A helical phenylalanine, met by aromatic side chains from the binder, marks this site on a bacterial transmembrane protein. The binder is a two-helix miniprotein of 66 residues. All structures here are models, and their effects on binding are estimates that no experiment has checked.

The target, possibly a single domain: MDTSLPPIAATAAEVLRFWFDESTPRQWFAKDDAFDTAIRTRFAALHAQAAQGELWHWRTDAPGRLAEVIVLDQFSRNLHRGAPAAFAQDGMALALAQEAVAQGLDAQLPPQRRAFLYMPYMHSESLRVQQESLRLFTALGAAESLDYAHQHEAIIARFHRYPHRNAALGRASTPEERDFLQQPGSAF

The starting binder: MSVKASYYYEIYEGLRFYRRWLLSQLRQVAESKKNDKELEKELEDELDEVNEEMEVAWRKYLEYAQ

Predicted structure:
Amino acid sequence: MDTSLPPIAATAAEVLRFWFDESTPRQWFAKDDAFDTAIRTRFAALHAQAAQGELWHWRTDAPGRLAEVIVLDQFSRNLHRGAPAAFAQDGMALALAQEAVAQGLDAQLPPQRRAFLYMPYMHSESLRVQQESLRLFTALGAAESLDYAHQHEAIIARFHRYPHRNAALGRASTPEERDFLQQPGSAF
Amino acid sequence: MSVKASYYYEIYEGLRFYRRWLLSQLRQVAESKKNDKELEKELEDELDEVNEEMEVAWRKYLEYAQ
Repeated sequence: MDTSLPPIAATAAEVLRFWFDESTPRQWFAKDDAFDTAIRTRFAALHAQAAQGELWHWRTDAPGRLAEVIVLDQFSRNLHRGAPAAFAQDGMALALAQEAVAQGLDAQLPPQRRAFLYMPYMHSESLRVQQESLRLFTALGAAESLDYAHQHEAIIARFHRYPHRNAALGRASTPEERDFLQQPGSAF
Repeated sequence: MSVKASYYYEIYEGLRFYRRWLLSQLRQVAESKKNDKELEKELEDELDEVNEEMEVAWRKYLEYAQ
């Protein structure tokens, strides 16, 4: 029986080139089926390896750490929209981002890229983590990202979870959450 | 909330963030000494499209949230 392992399906540099050089802000922030398909075609195998923790060799420098966080935090959402799997890697992405920040590696990234290292904090359903998200995005100095971080923190402060994830996660919404979800822009 | 409702909610939220980014870009153009009217027009046209897409996404969200 052959016990050799498949190689890592893509490099950190390939992920960063795709995300920052080949992709646009619209593709990052707005849903785009063609963009999601491109990610599936090119990176589904890599994402599966990332979800198993197989990318530890990327953790030696700031670009590699950022690339791993993007695969776990962002590609999970592109690959699994509307499903629990979209959120399944949030814990690992957050822990890796926290370790990078603790080591000062975030400071080595330009601000536009640094914001994506911090995204796992904003995606957390922990108020304590959301308060750290606000600190990091304040220091970053990008007004639009800070405003978005404030909106996320306000939801978690009020509900202690994201009500819009309830259906995807099989969680029953409370009456207050149902009322909230009827408002246009249920994010503050 | 159904899976389809959650899907359109996420579309709406992504468009809201992109819209905010567009408004930030328009502010930078208005404050710039370059007076780049071509870029301003492109950003305004994109903003109009995003506003329409947000309205559609919200309507579909409400449709499936019932």

Each candidate is compared with the parent sequence, the best binder up to that point.

## Positions 16 and 18

Binder R16 hydrogen-bonds to target Q151 and rests on G185, while binder Y18 covers target P25, R26 and F29. Would R16->M + Y18->D disrupt binding? Yes, severely, the model predicts, and it finds no reliable docked arrangement. Methionine cannot replace arginine's hydrogen bonding, and aspartate is a poor cover for a largely nonpolar patch, so either could be responsible.

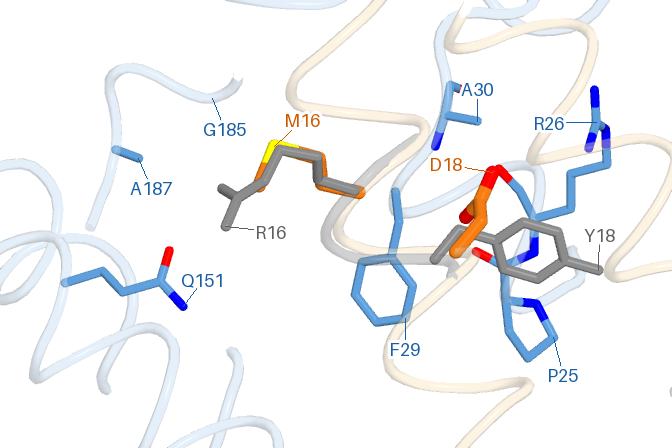
R16->M + Y18->D overlaid on the parent's pose near target P25, R26, F29 and Q151, with old side chains gray, new ones orange and target residues blue. The close-ups each come from a single predicted structure, whose polar contacts are dashed; a bond that most other predictions lack is treated as absent in the text.

## Position 51

Binder N51 makes no lasting target contact. Does the N51->R variant retain less affinity than the parent sequence? No, it is predicted to retain about the same. Binder L15 picks up target A30, but the arginine finds no partner, and the parent stays.

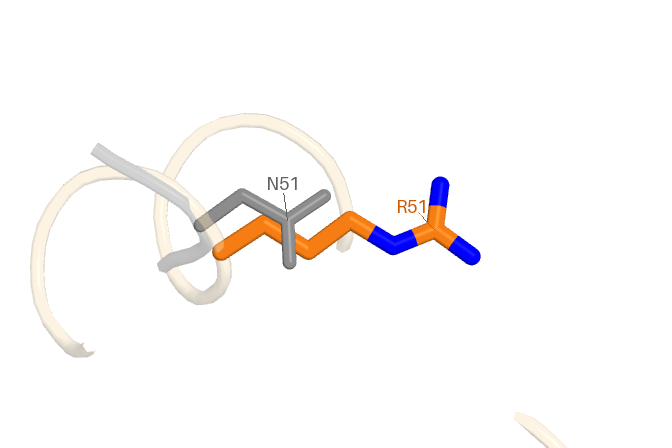
N51->R, with no target residue near enough to draw.

## Positions 11 and 65

Binder I11 lies against target K31, and binder A65 only grazes target Q182. Is binding lost with I11->E + A65->F? No, the model predicts a gain, and this becomes the parent sequence. F65 spreads over target R178, L181 and Q182, while E11 hardly reaches K31. The added ring is the likelier cause, though the mutations are not separated.

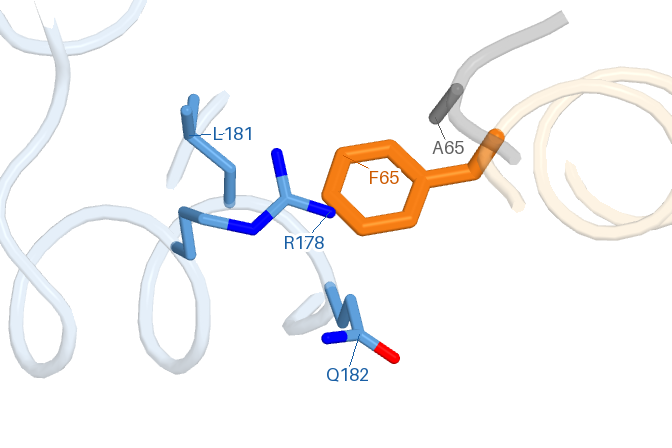
A65->F beside target R178, L181 and Q182.

## Positions 53 and 65

Binder E53 forms a salt bridge with target R26, and F65 has its newly won contacts. Is E53->W + F65->L an upgrade? No, it is a predicted downgrade. Tryptophan leans on R26 without pairing its charge, and leucine keeps only target Q182. Either loss could matter.

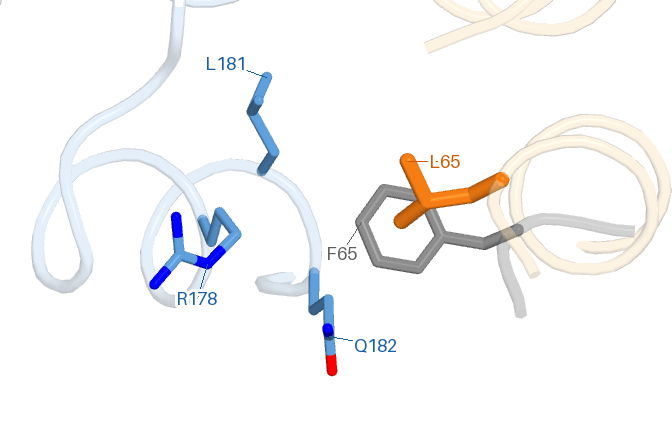
F65->L beside target R178, L181 and Q182.

## Positions 7 and 16

Binder Y7 lies against target K31, and binder R16 touches target G185 and hydrogen-bonds to its backbone. In which direction does Y7->L + R16->K push binding? Nowhere much, by the model's estimate, so the parent stays. L7 settles on target R81 and G82, and K16 hydrogen-bonds to target Q151. A gain and a loss may be cancelling.

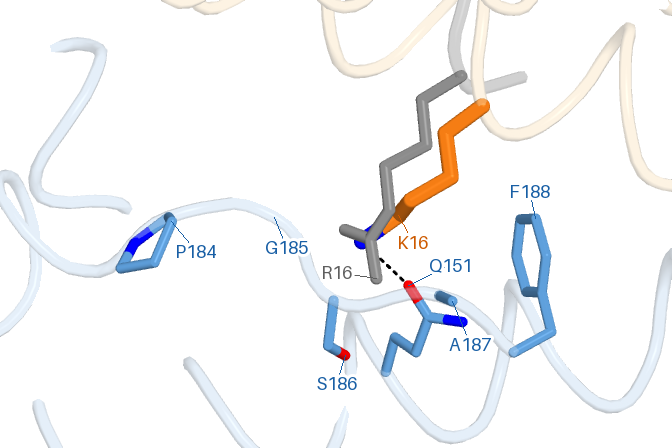
R16->K near target Q151, G185 and S186.

## Positions 14 and 16

Binder G14 just brushes target F29 and A30, while R16 holds target G185. What is the expected binding outcome of G14->A + R16->Y? Probably much weaker binding. Alanine presses on A30, and tyrosine moves to target F188, giving up the backbone hydrogen bond. That loss, crowding at position 14, or both may explain it.

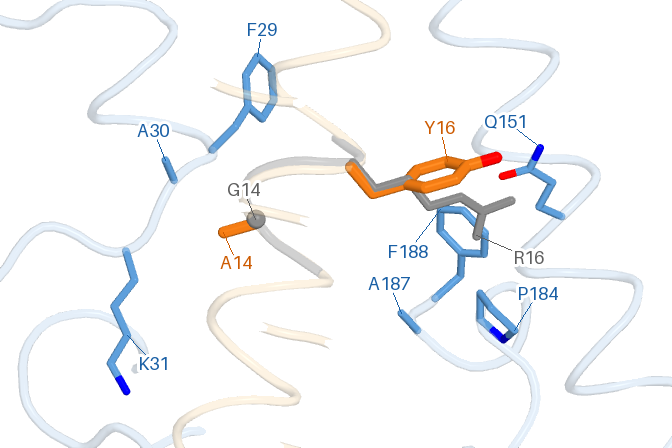
G14->A + R16->Y near target F29, A30 and F188.

## Positions 16 and 61

Binder R16 and Y61 hydrogen-bond to the target backbone at G185 and L181, respectively. Would R16->K + Y61->R disrupt binding? Yes, predicted binding weakens. R61 keeps its bond, but K16 only skims target Q151, G185 and S186. Lysine's shorter reach is a plausible cause, though R61 may contribute.

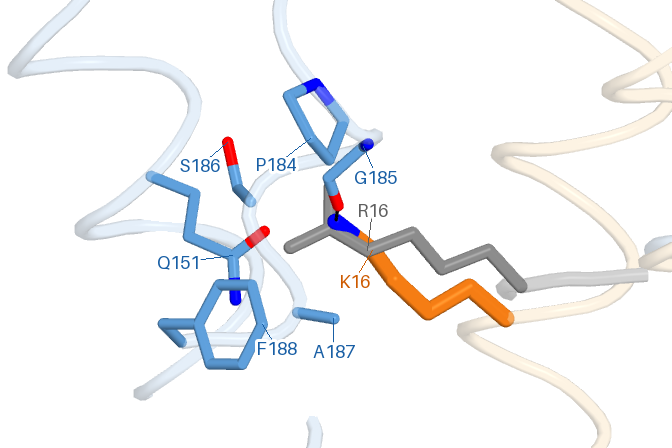
R16->K near target Q151, G185 and S186.

## Position 20

Binder R20 forms a salt bridge with target D147, hydrogen-bonds to Q151 and lies on Y148. Does the R20->I variant retain less affinity? No, it is predicted to hold more, and becomes the parent sequence. Isoleucine nestles against target E144 and Y148. Binder F17 also gains contact with target H152 and a hydrogen bond from its own backbone to Y148. A compact hydrophobic side chain apparently seats the helix well enough to outweigh the lost polar bonds.

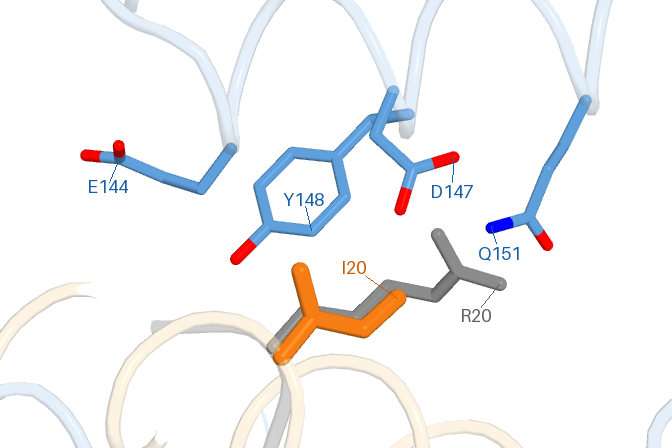
R20->I among target E144, D147, Y148 and Q151.

## Position 17

Binder F17 touches target F29, Y148 and H152. Is binding lost with F17->M? No, in the model it is preserved, and the parent stays. Methionine loses H152 and the backbone hydrogen bond but still spans F29 and Y148, which suggests that hydrophobic bulk can suffice here.

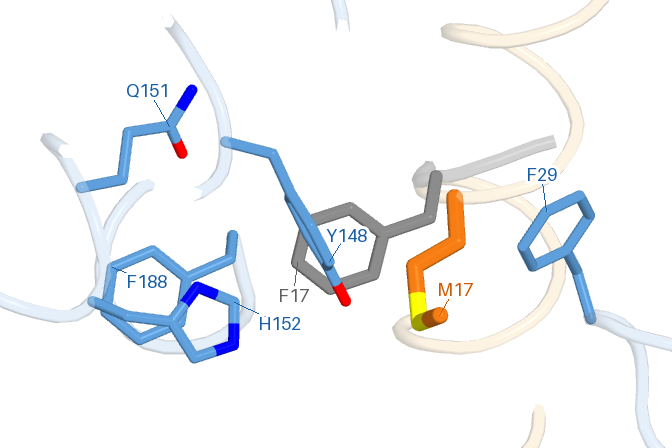
F17->M among target F29, Y148 and H152.

## Positions 1 and 14

Binder M1 rests on target A167, and G14 sits just off target F29 and A30. Is M1->H + G14->W an upgrade? No, it is a steep predicted downgrade. Histidine finds no stable contact. Tryptophan meets target W28, F29 and A30, but binder F17 loses H152 and its hydrogen bond, as if the helix were wedged away. Both candidates enlarging G14 fare badly, though each carries a second mutation.

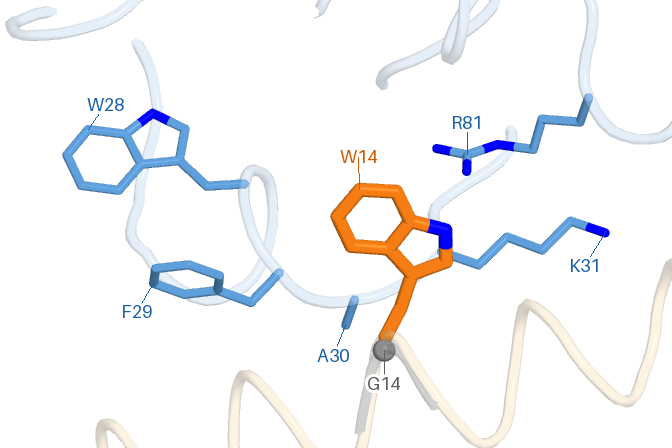
G14->W beside target W28, F29 and A30.

## Positions 7 and 61

Binder Y7 leans on target K31, while binder Y61 lies on target L181 and hydrogen-bonds to its backbone. In which direction does Y7->L + Y61->H push binding? Upward, the model predicts, making this the parent sequence. Histidine keeps the hydrogen bond, and leucine again takes target R81 and G82. Binder M1 gains target H164 and L181, and binder V3 gains target G82. A snugger N-terminus may be the benefit, but neither mutation is tested alone.

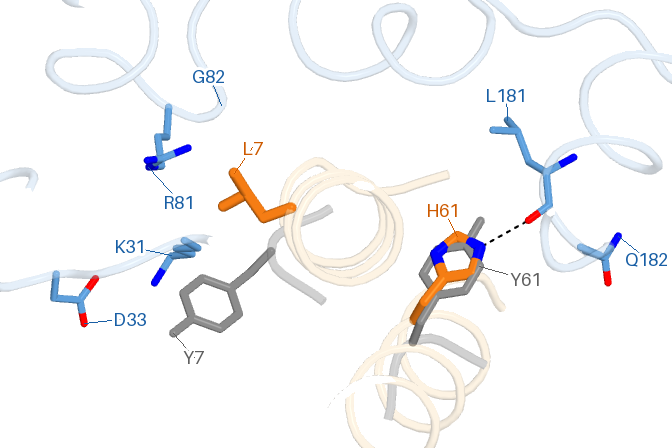
Y7->L + Y61->H near target K31, R81, G82 and L181.

## Positions 19 and 20

Binder R19 scarcely reaches target A187, while I20 sits against target E144 and Y148. What is the expected binding outcome of R19->W + I20->V? Probably diminished binding. Tryptophan engages nothing consistently, valine only grazes E144, and binder F17 loses the contacts it gained with I20. Valine may be too short, although W19 could share the blame.

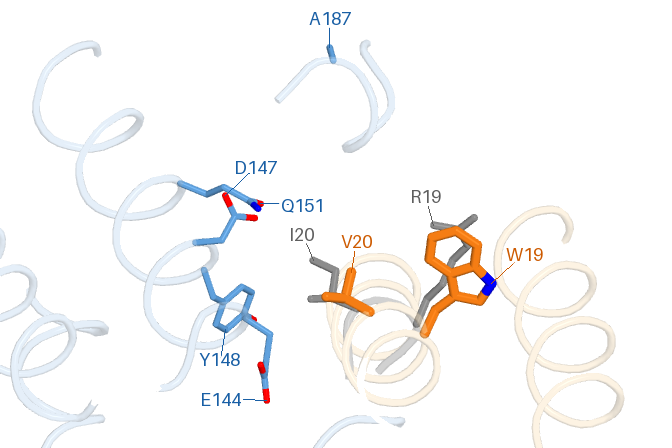
R19->W + I20->V near target E144, Y148 and A187.

## Position 16

Binder R16 now hydrogen-bonds to target Q151 and the S186 backbone while resting on G185. Would R16->K alone disrupt binding? Yes, the prediction is weaker. Lysine bonds to Q151 and the G185 backbone, but binder L15 loses target A30, and F17 loses target H152 and its hydrogen bond. Arginine's broad, longer tip probably positions the helix better, so Y7->L may have masked this cost earlier.

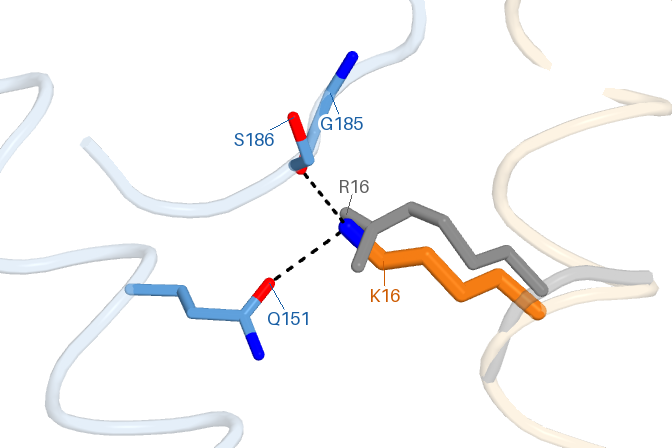
R16->K beside target Q151, G185 and S186.

## Position 55

Binder E55 has no regular target partner. Does the E55->K variant retain less affinity? No, predicted affinity is about the same, and the parent stays. Lysine reaches target F188, a contact that seems to add little.

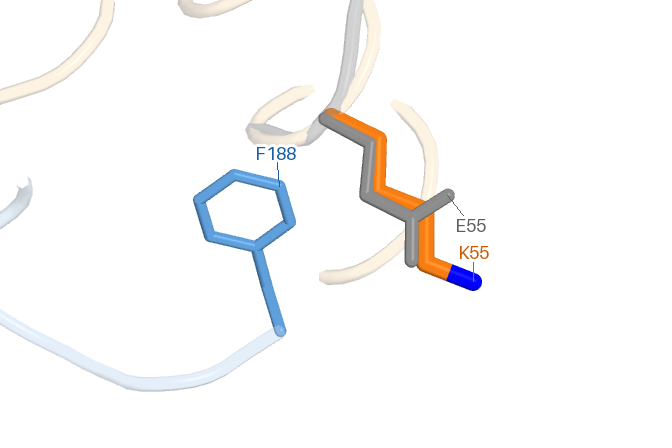
E55->K beside target F188.

## Position 35

Binder N35 sits in a loop, clear of the target. Is binding lost with N35->K? No, it is expected to be preserved. Lysine is equally unengaged, which likely explains the result, and the parent stays.

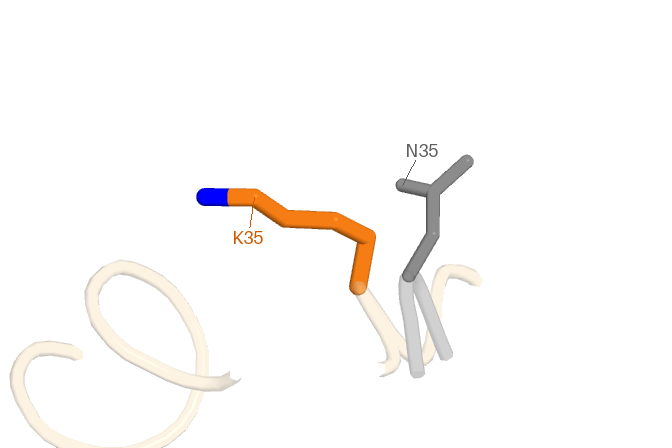
N35->K, with no target residue in drawing range.

## Positions 24 and 55

Binder S24 touches target E144, and E55 has no partner. Is S24->V + E55->K an upgrade? No, it is a predicted downgrade. Valine still meets E144 and K55 makes no lasting contact, while binder Y12, R16 and F17 each lose an interaction. Since E55->K alone is neutral, suspicion falls on valine, whose branching may nudge the helix.

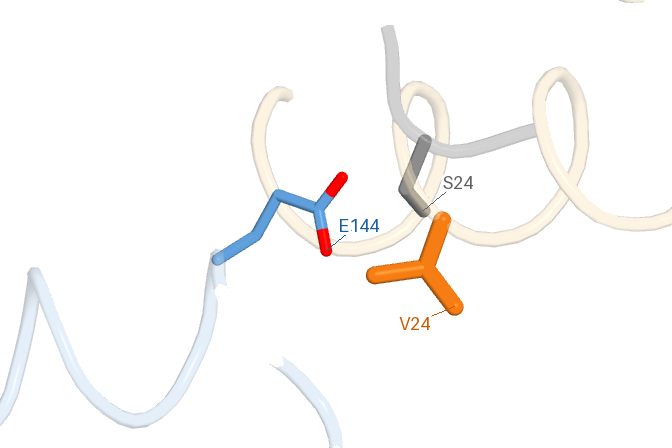
S24->V beside target E144.

## What the target wants

The best design carries Y7->L + I11->E + R20->I + Y61->H + A65->F and is predicted to bind far better than the start, with a confidently modelled interface.

Its sequence: MSVKASLYYEEYEGLRFYRIWLLSQLRQVAESKKNDKELEKELEDELDEVNEEMEVAWRKHLEYFQ

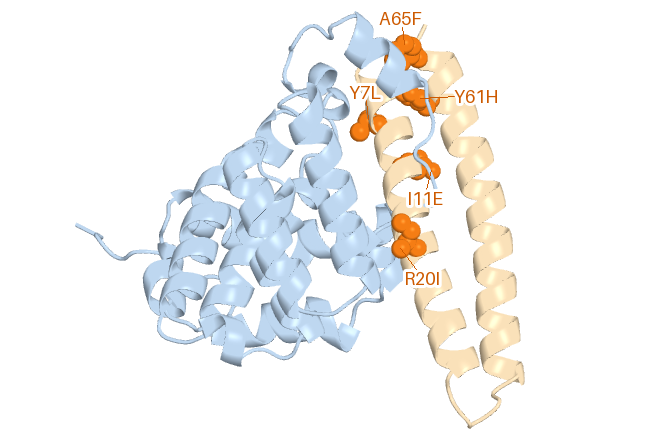
The final complex, with the target pale blue, the binder pale orange and side chains changed from the start as orange spheres.

The predictions favor large hydrophobic side chains at binder positions 17, 18 and 21 around target F29, with methionine tolerated at 17. They favor arginine at 16 for target Q151 and the nearby loop backbone, and isoleucine at 20 against target Y148.

With less certainty, since these positions change only in pairs, they favor leucine at binder 7 by target R81 and G82, glutamate at 53 for target R26, histidine at 61 for the target L181 backbone, and phenylalanine at 65 over target R178, L181 and Q182.

They argue against replacing binder R16 and, more tentatively, against enlarging G14 or S24, shortening I20 or putting aspartate at 18. Positive charges at binder 35, 51 and 55 bring no predicted gain.